# Mutating a minibinder against an Alba-like protein

The target is the DNA/RNA-binding protein Alba-like domain-containing protein from *Picocystis salinarum*.

Target sequence: MALANDEAAKAGSNRIQVSNTKKPLFFYVNLSKKFLQAHDEVELSALGMAISSVVTVAEILKNQGYAVEKKIETSTVEVDGEMKNKPKQKAKLVIILGKSDKFDELMAAKDEETTK

Starting binder sequence: SSEEEQDMLRELLRIVVRFLQAAQNGDLKGMKKLIRKVTRIYRRAIKRGFSKDFLILVEEFLEEMEETLKAMQ

A model of the two together, with the target as the first chain:
């Protein structure tokens, strides 16, 4: 299933790249559930200020019981800086989540409530 | 990154989540306490020689946390 949303999704991808968009956190939470259902794993990544959003999305999914943490990695990427000849470094966070044991049960209950 | 660094990363992430909850609740004292915890993590990471990637991450979290607190005061 391909999700037609902003720059975070591509056809056949399990990767969600959270950028400096104005989308609410529940958007990314729901997208992550769809990717877990389709791919068994979801990769959440972000740079700089968006990192706290990725952390929060991952914690929501774990606390609601949908996901378990598979991997967390930090890295640094170079971006264009204001100082010429001195690229600016930004923190990057990647979190890989997998389905929990309760995932299918929770998704089935949610589907029953989609009509209200 | 090392196993010790990974454990500290998970602790850092839990603190960030608690900070966001404190901010939602208007709990300024809780927010200040959590910033101090992240500051201690930063100092320990320097002493233990944690990766540059980890240090930059903590610095960016501290900056964001301080700006959030400032905006609420």
């Amino acid at each position: 299933m391909a999700l037609a949303n902003d720059e975070a999704a591509k056809a056949g991808s399990n990767r969600i790249q959270v950028s400096n968009t104005k989308k609410p956190l529940f958007f990314y939470v729901n997208l992550s559930k769809k990717f877990l259902q389709a791919h068994d794993e979801v990769e959440l990544s972000a740079l700089g200020m968006a990192i706290s959003s990725v952390v929060t999305v991952a914690e929501i999914l774990k606390n609601q019981g949908y996901a378990v943490e598979k991997k967390i990695e930090t890295s640094t990427v170079e971006v264009d800086g204001e100082m010429k000849n001195k690229p600016k470094q930004k923190a990057k966070l990647v979190i890989i989540l997998g389905k929990s044991d309760k995932f299918d049960e929770l998704m089935a209950a949610k589907d029953e409530e989609t009509t209200k | 990154s090392s196993e010790e660094e990974q454990d500290m990363l998970r602790e850092l992430l839990r603190i960030v989540v608690r900070f966001l909850q404190a901010a939602q609740n208007g709990d300024l004292k809780g927010m200040k306490k959590l910033i101090r915890k992240v500051t201690r993590i930063y100092r320990r990471a320097i002493k233990r020689g944690f990766s540059k990637d980890f240090l930059i991450l903590v610095e960016e979290f501290l900056e964001e946390m301080e700006e959030t607190l400032k905006a609420m005061q």

All structures and outcomes here are computed, with each mutant judged by a score of its predicted interface rather than by experiment.

## p.Leu13Phe

Q: What does p.Leu13Phe do in the binder's first helix?

A: It is expected to help, and the mutant becomes the template for further mutations. Like leucine, Phe13 lies against target Val55, Ile72 and Leu93, while binder Phe61 gains contact with target Ser52. The ring may fill this hydrophobic patch better in this setting.

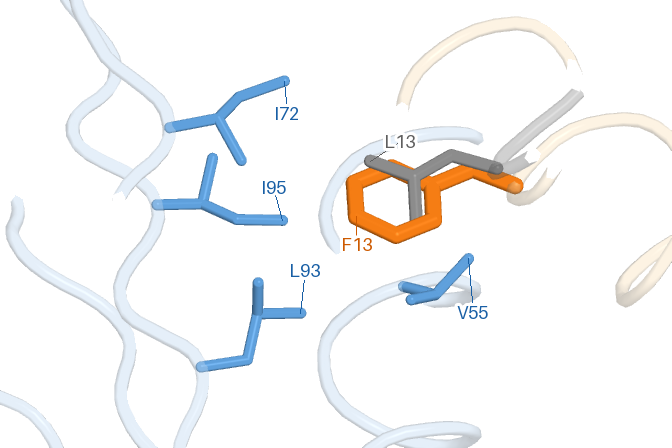
The p.Leu13Phe site, with the old side chain gray, the new one orange, and target Val55, Ile72, Leu93 and Ile95 blue. Each close-up shows one of several predicted models, with close polar atoms joined by dashes; the discussion ignores those that don't recur across predictions.

## p.Phe13Val

Q: How does a smaller side chain, p.Phe13Val, compare?

A: This mutant is inferior by the score, so Phe13 stays. Valine keeps target Val55 and Ile72 but no longer reaches Leu93, and binder Phe61 loses target Ser52.

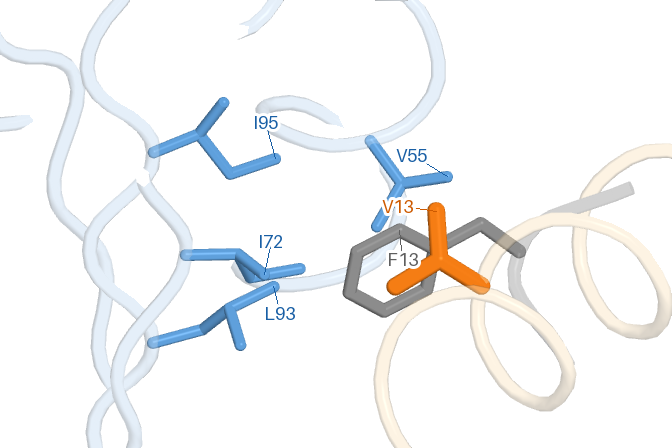
The p.Phe13Val site beside target Val55, Ile72, Leu93 and Ile95.

## p.Phe13Asn

Q: What if the same position turns polar, through p.Phe13Asn?

A: The mutation is expected to hurt greatly and is dropped. No reliable binding arrangement is predicted, plausibly because an amide finds few hydrogen-bond partners among hydrophobic side chains.

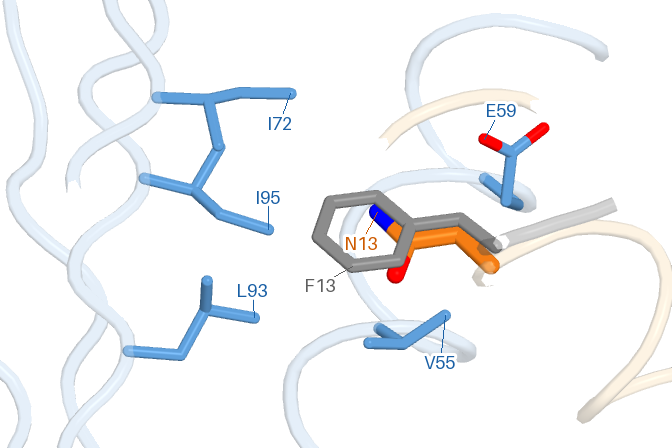
The p.Phe13Asn site with target Val55, Glu59, Ile72, Leu93 and Ile95.

## p.Glu64Gln

Q: What follows from p.Glu64Gln in the binder's third helix?

A: The mutant is superior by the score and becomes the template. Gln64 still touches target Met49 and adds a hydrogen bond to the backbone of Gly48 in the same loop. Unlike charged glutamate, an amide can donate such a bond, which may outweigh the one lost between binder Glu60 and target Ala91.

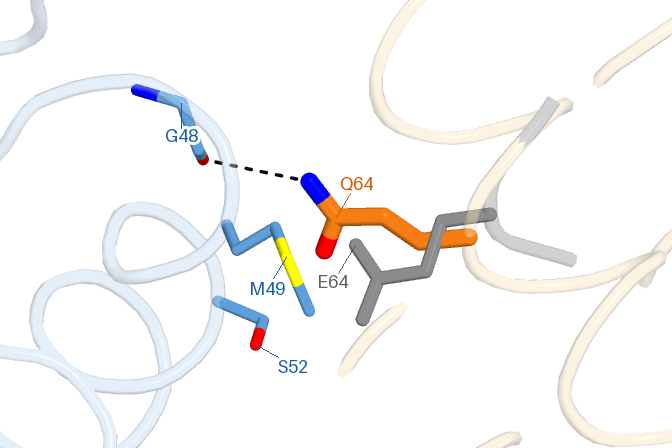
The p.Glu64Gln site near target Gly48, Met49 and Ser52.

## p.Val17Ile

Q: Does the extra carbon of p.Val17Ile matter in the first helix?

A: The score is about level, and the template keeps valine. Isoleucine adds target Val55 and Thr56 to the existing Glu59 contact, without apparent benefit.

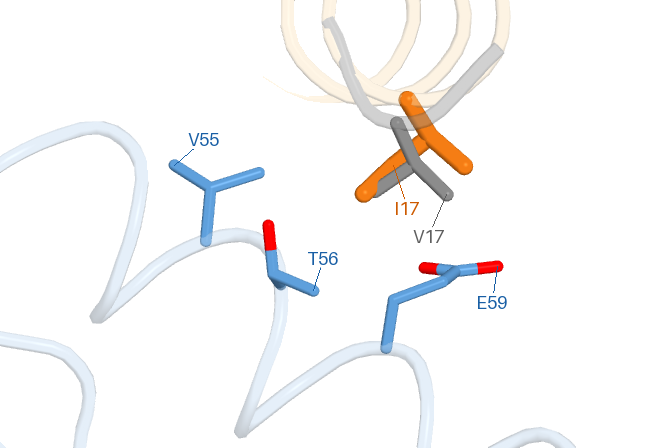
The p.Val17Ile site facing target Val55, Thr56 and Glu59.

## p.Glu60Tyr

Q: How does p.Glu60Tyr fare in the third helix?

A: It is expected to hurt and is not kept. Where glutamate touches target Ala91, tyrosine hydrogen-bonds to the backbone of target Gly48 and Met49. Binder Gln64 loses its own bond to Gly48, suggesting competition for this loop.

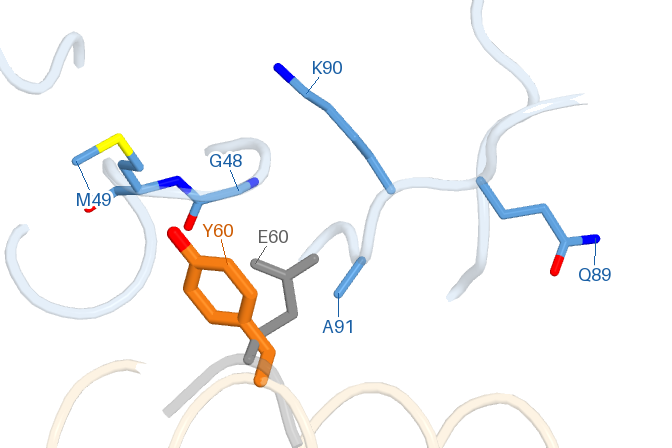
The p.Glu60Tyr site among target Gly48, Met49, Gln89, Lys90 and Ala91.

## p.Asp7Asn

Q: What happens when p.Asp7Asn removes a charge from the first helix?

A: The score is essentially unchanged, and the template stands. Neither side chain makes lasting contact with the target.

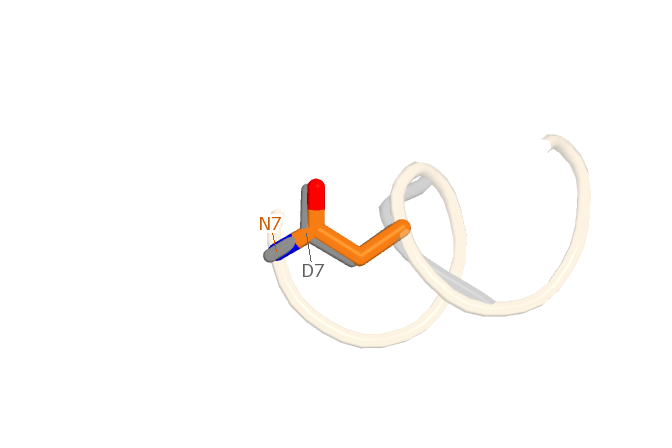
The p.Asp7Asn site, with no target residue near enough to draw.

## p.Gln6Trp

Q: And the neighbouring mutation, p.Gln6Trp?

A: Far inferior by the score, it is discarded. Gln6 hydrogen-bonds to the backbone of target Ile72, whereas tryptophan only rests against that residue. Binder Arg10 also stops packing against target Glu69. A slender amide probably suits this strand better than a bulky ring.

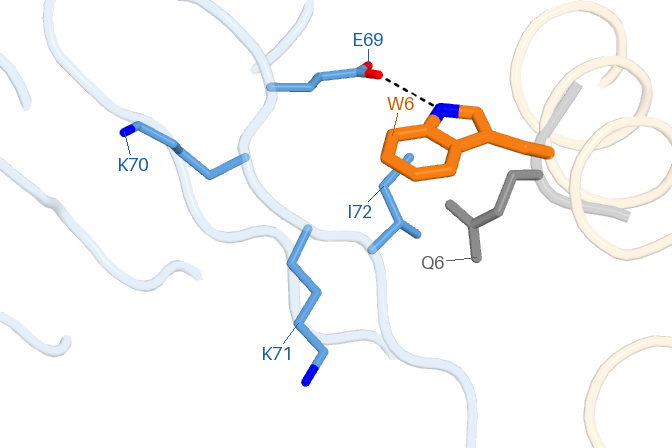
The p.Gln6Trp site alongside target Glu69, Lys70, Lys71 and Ile72.

## p.Leu9Gln

Q: One helical turn along, what does p.Leu9Gln do?

A: It is expected to hurt badly, so leucine stays. The side chain's contact shifts from target Thr74 to Ile72, binder Gln6 loses its backbone hydrogen bond, and binder Arg10 and Phe61 lose packing. A polar group here seems to unsettle the wider interface.

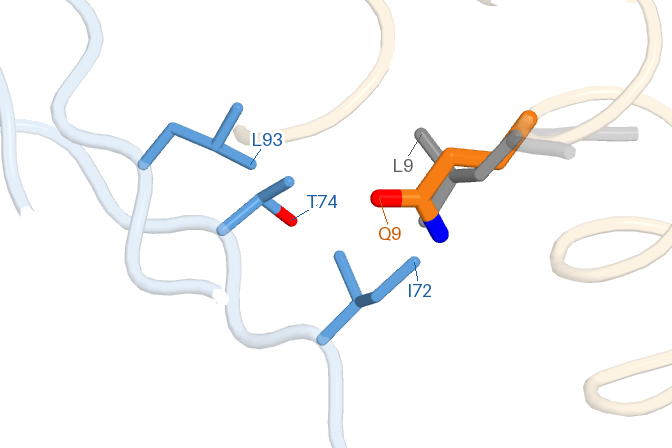
The p.Leu9Gln site with target Ile72, Thr74 and Leu93.

## p.Leu57Phe

Q: How does the third helix respond to p.Leu57Phe?

A: By the score, this mutant is far inferior, and it is set aside. The ring keeps target Ile51 but trades Ala91 for Thr74 and Leu93, while binder Ile56 loses target Thr76. The added bulk may disturb how the helix sits on the strands.

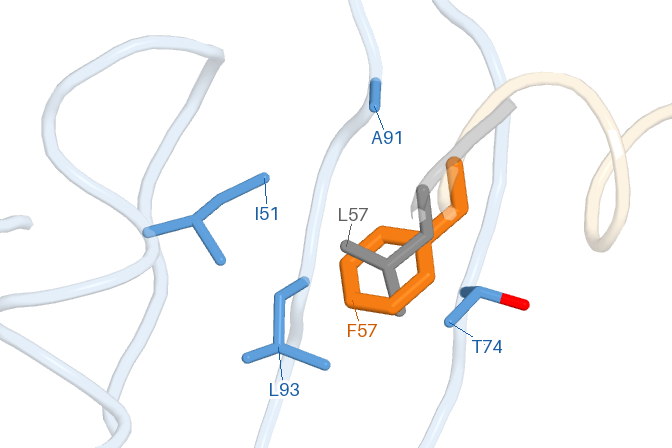
The p.Leu57Phe site amid target Ile51, Thr74, Ala91 and Leu93.

## p.Phe13Val with Gln64

Q: What does p.Phe13Val do in the template carrying Gln64?

A: Here it is superior by the score and is carried forward. Valine retains target Val55 and Ile72 but gives up Leu93 and Ile95. Binder Leu9 shifts to target Ile72 and Glu73, binder Leu57 trades target Ile51 for Thr74, and binder Arg10 loses its salt bridge to target Glu69.

These contacts do not readily explain the reversal. The two templates differ only at position 64, so the preferred size at 13 appears to depend on the rest of the interface.

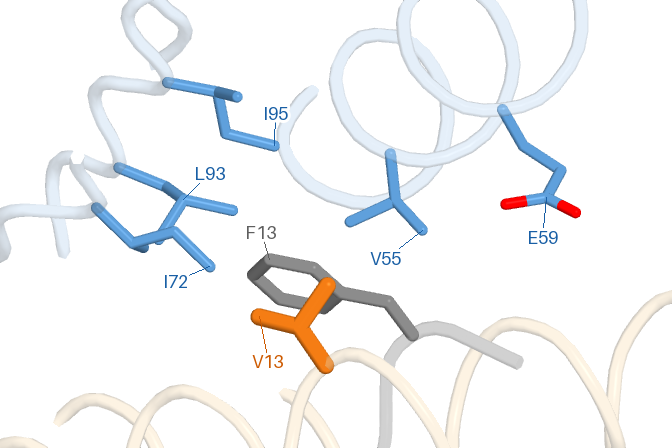
The p.Phe13Val site near target Val55, Glu59, Ile72, Leu93 and Ile95.

## p.Leu20Phe

Q: What comes of p.Leu20Phe, further along the first helix?

A: The mutation is expected to hurt and is left out. Leucine only grazes target Ser52 and Thr56, while phenylalanine presses against Ser52. That small polar residue may be a poor partner for a large ring.

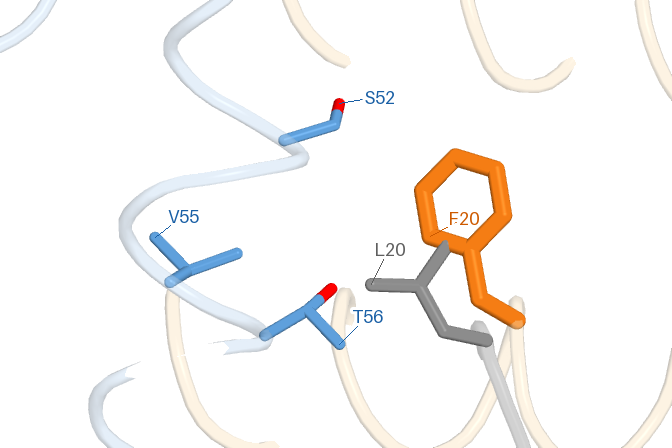
The p.Leu20Phe site opposite target Ser52, Val55 and Thr56.

## p.Leu9Ser

Q: How does a short polar side chain, p.Leu9Ser, perform?

A: It is far inferior by the score, and Leu9 remains. Serine touches target Ile72 but loses Glu73, and probably offers the strand too little nonpolar surface.

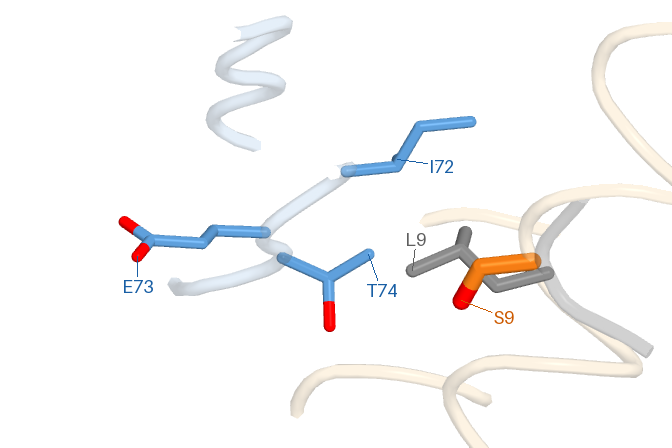
The p.Leu9Ser site beside target Ile72, Glu73 and Thr74.

## p.Glu60Gln

Q: What is the effect of exchanging acid for amide with p.Glu60Gln?

A: The exchange is expected to hurt, so Glu60 stays. Glutamine gains a hydrogen bond to the backbone of target Ala91 but leaves Gly48 and Ile51. The bond apparently does not repay the lost packing.

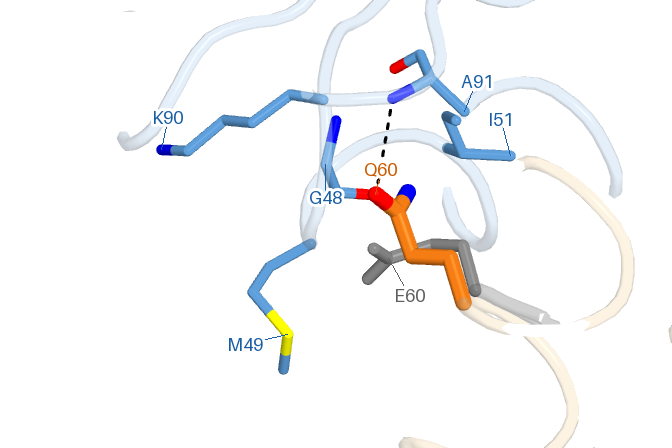
The p.Glu60Gln site with target Gly48, Met49, Ile51, Lys90 and Ala91.

## p.Leu57Ser

Q: What does p.Leu57Ser do in the third helix?

A: The mutant is far inferior by the score and is dropped. Leucine sits against target Thr74, Ala91 and Leu93, but with serine the binder cannot be placed reliably. This suggests that Leu57 is a hydrophobic anchor.

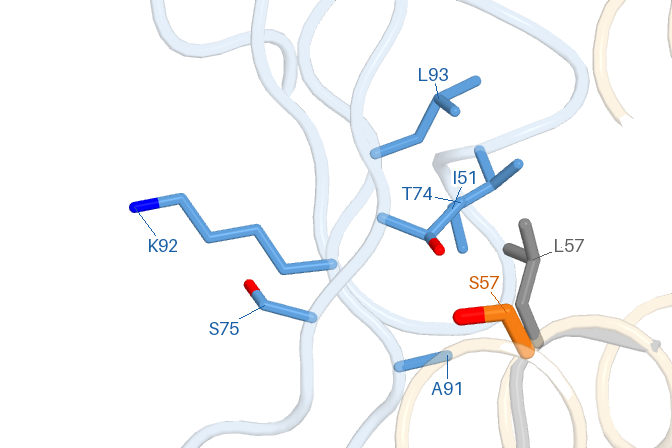
The p.Leu57Ser site near target Ile51, Thr74, Ala91 and Leu93.

## p.Leu9Tyr

Q: How does an aromatic replacement, p.Leu9Tyr, compare?

A: It is expected to hurt severely, leaving the template unchanged. Leucine contacts target Ile72 and Glu73, whereas the mutant's docking is too uncertain to assign contacts. Tyrosine may be too large or too polar here.

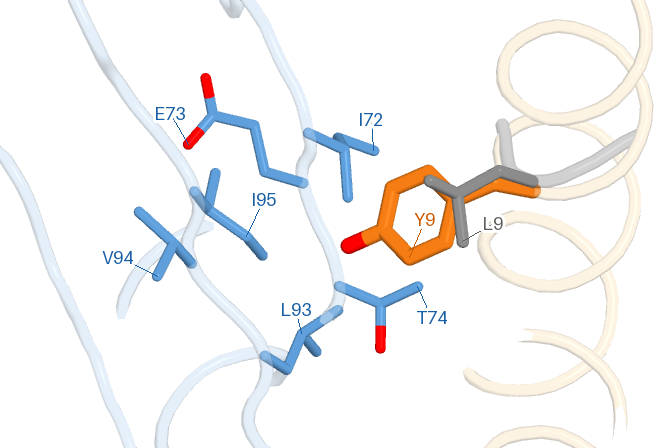
The p.Leu9Tyr mutant laid onto the template's pose, near target Ile72, Glu73, Thr74 and Leu93.

## p.Asp53Thr

Q: What happens with p.Asp53Thr, early in the third helix?

A: The result is far inferior by the score, so aspartate is retained. Threonine still touches target Thr74 and Ser75 but lacks the hydrogen bond to Thr76. That bond likely matters more than the contact binder Ile56 gains with target Gln89.

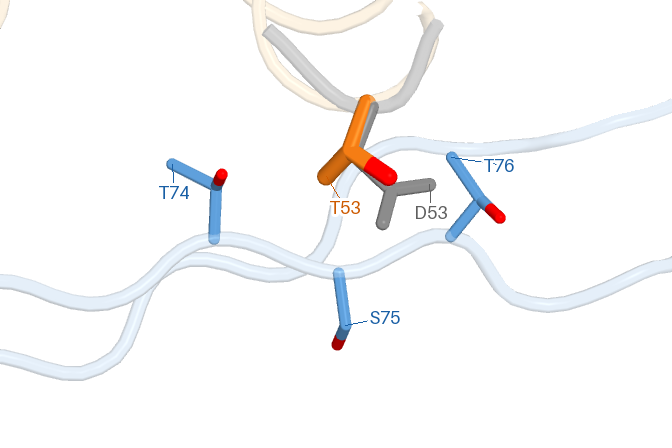
The p.Asp53Thr site alongside target Thr74, Ser75 and Thr76.

## p.Phe61Tyr

Q: What does the hydroxyl of p.Phe61Tyr change in the same helix?

A: It is expected to hurt and is not adopted. Phenylalanine nestles against target Ile51 and Val55, while tyrosine merely brushes Ser52. The hydroxyl is probably costly to bury on that nonpolar face.

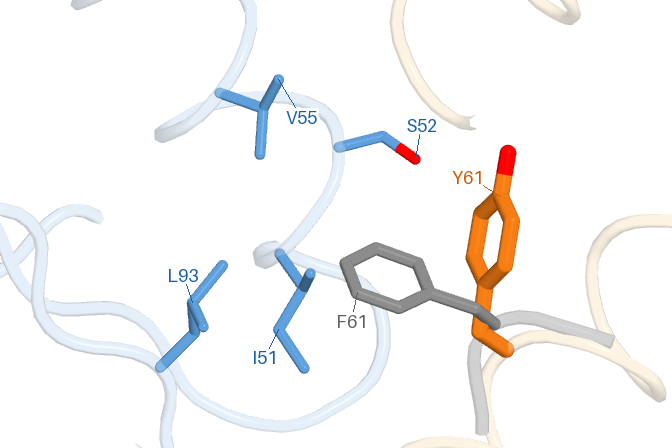
The p.Phe61Tyr site facing target Ile51, Ser52, Val55 and Leu93.

## p.Val17Ala

Q: How does p.Val17Ala fare in the first helix?

A: Superior by the score, this mutant becomes the template. Alanine keeps the contact with target Glu59, and binder Leu20 now reaches target Val55, though binder Glu60 loses target Ala91. A smaller side chain may let the helices settle closer, which isoleucine would not.

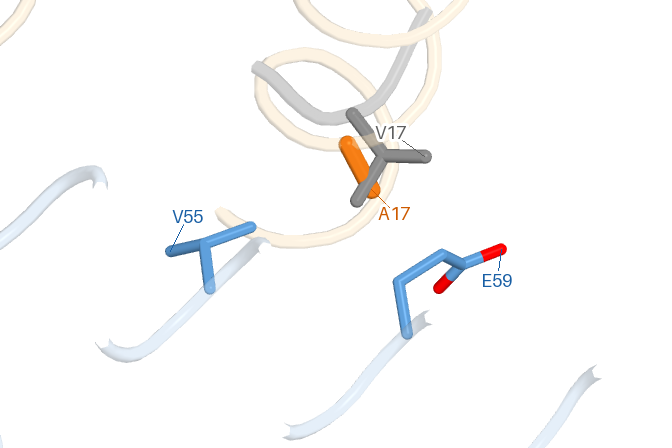
The p.Val17Ala site beside target Val55 and Glu59.

## p.Leu13Val, p.Val17Ala and p.Glu64Gln together

The best design overall carries these three mutations. It is far superior to the starting binder by the score, and its interface is predicted with confidence.

Final binder sequence: SSEEEQDMLRELVRIVARFLQAAQNGDLKGMKKLIRKVTRIYRRAIKRGFSKDFLILVEEFLEQMEETLKAMQ

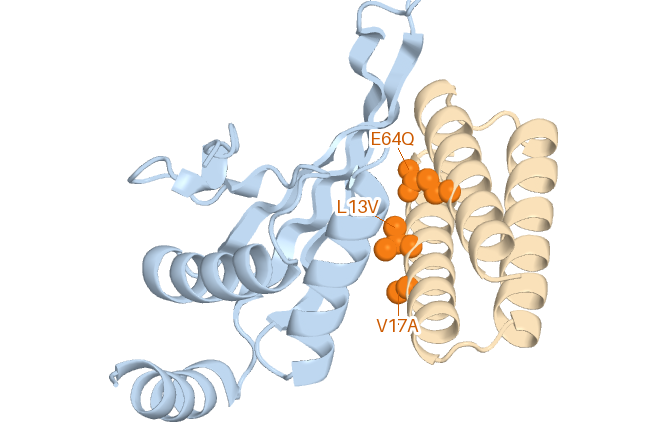
The final complex, with the target pale blue, the binder pale orange and the mutated side chains as orange spheres.

## What this target wants from a binder

The predictions favor a closely fitted hydrophobic centre: binder Leu9 along target Ile72 to Thr74, binder Leu57 on target Thr74, Ala91 and Leu93, and binder Phe61 on target Ile51 and Val55. Binder position 13 calls for a nonpolar residue against target Val55 and Ile72, with valine preferred over phenylalanine once Gln64 is present. Small alanine does best at binder position 17.

Around that centre, they favor binder Asp53 hydrogen-bonding to target Thr76 and binder Gln64 to the backbone of target Gly48, with binder Gln6 and Glu60 retained.

They disfavor polar replacements at binder positions 9, 13 and 57, aromatic rings at 6, 9, 20, 57 and 60, and a hydroxyl on the ring at 61.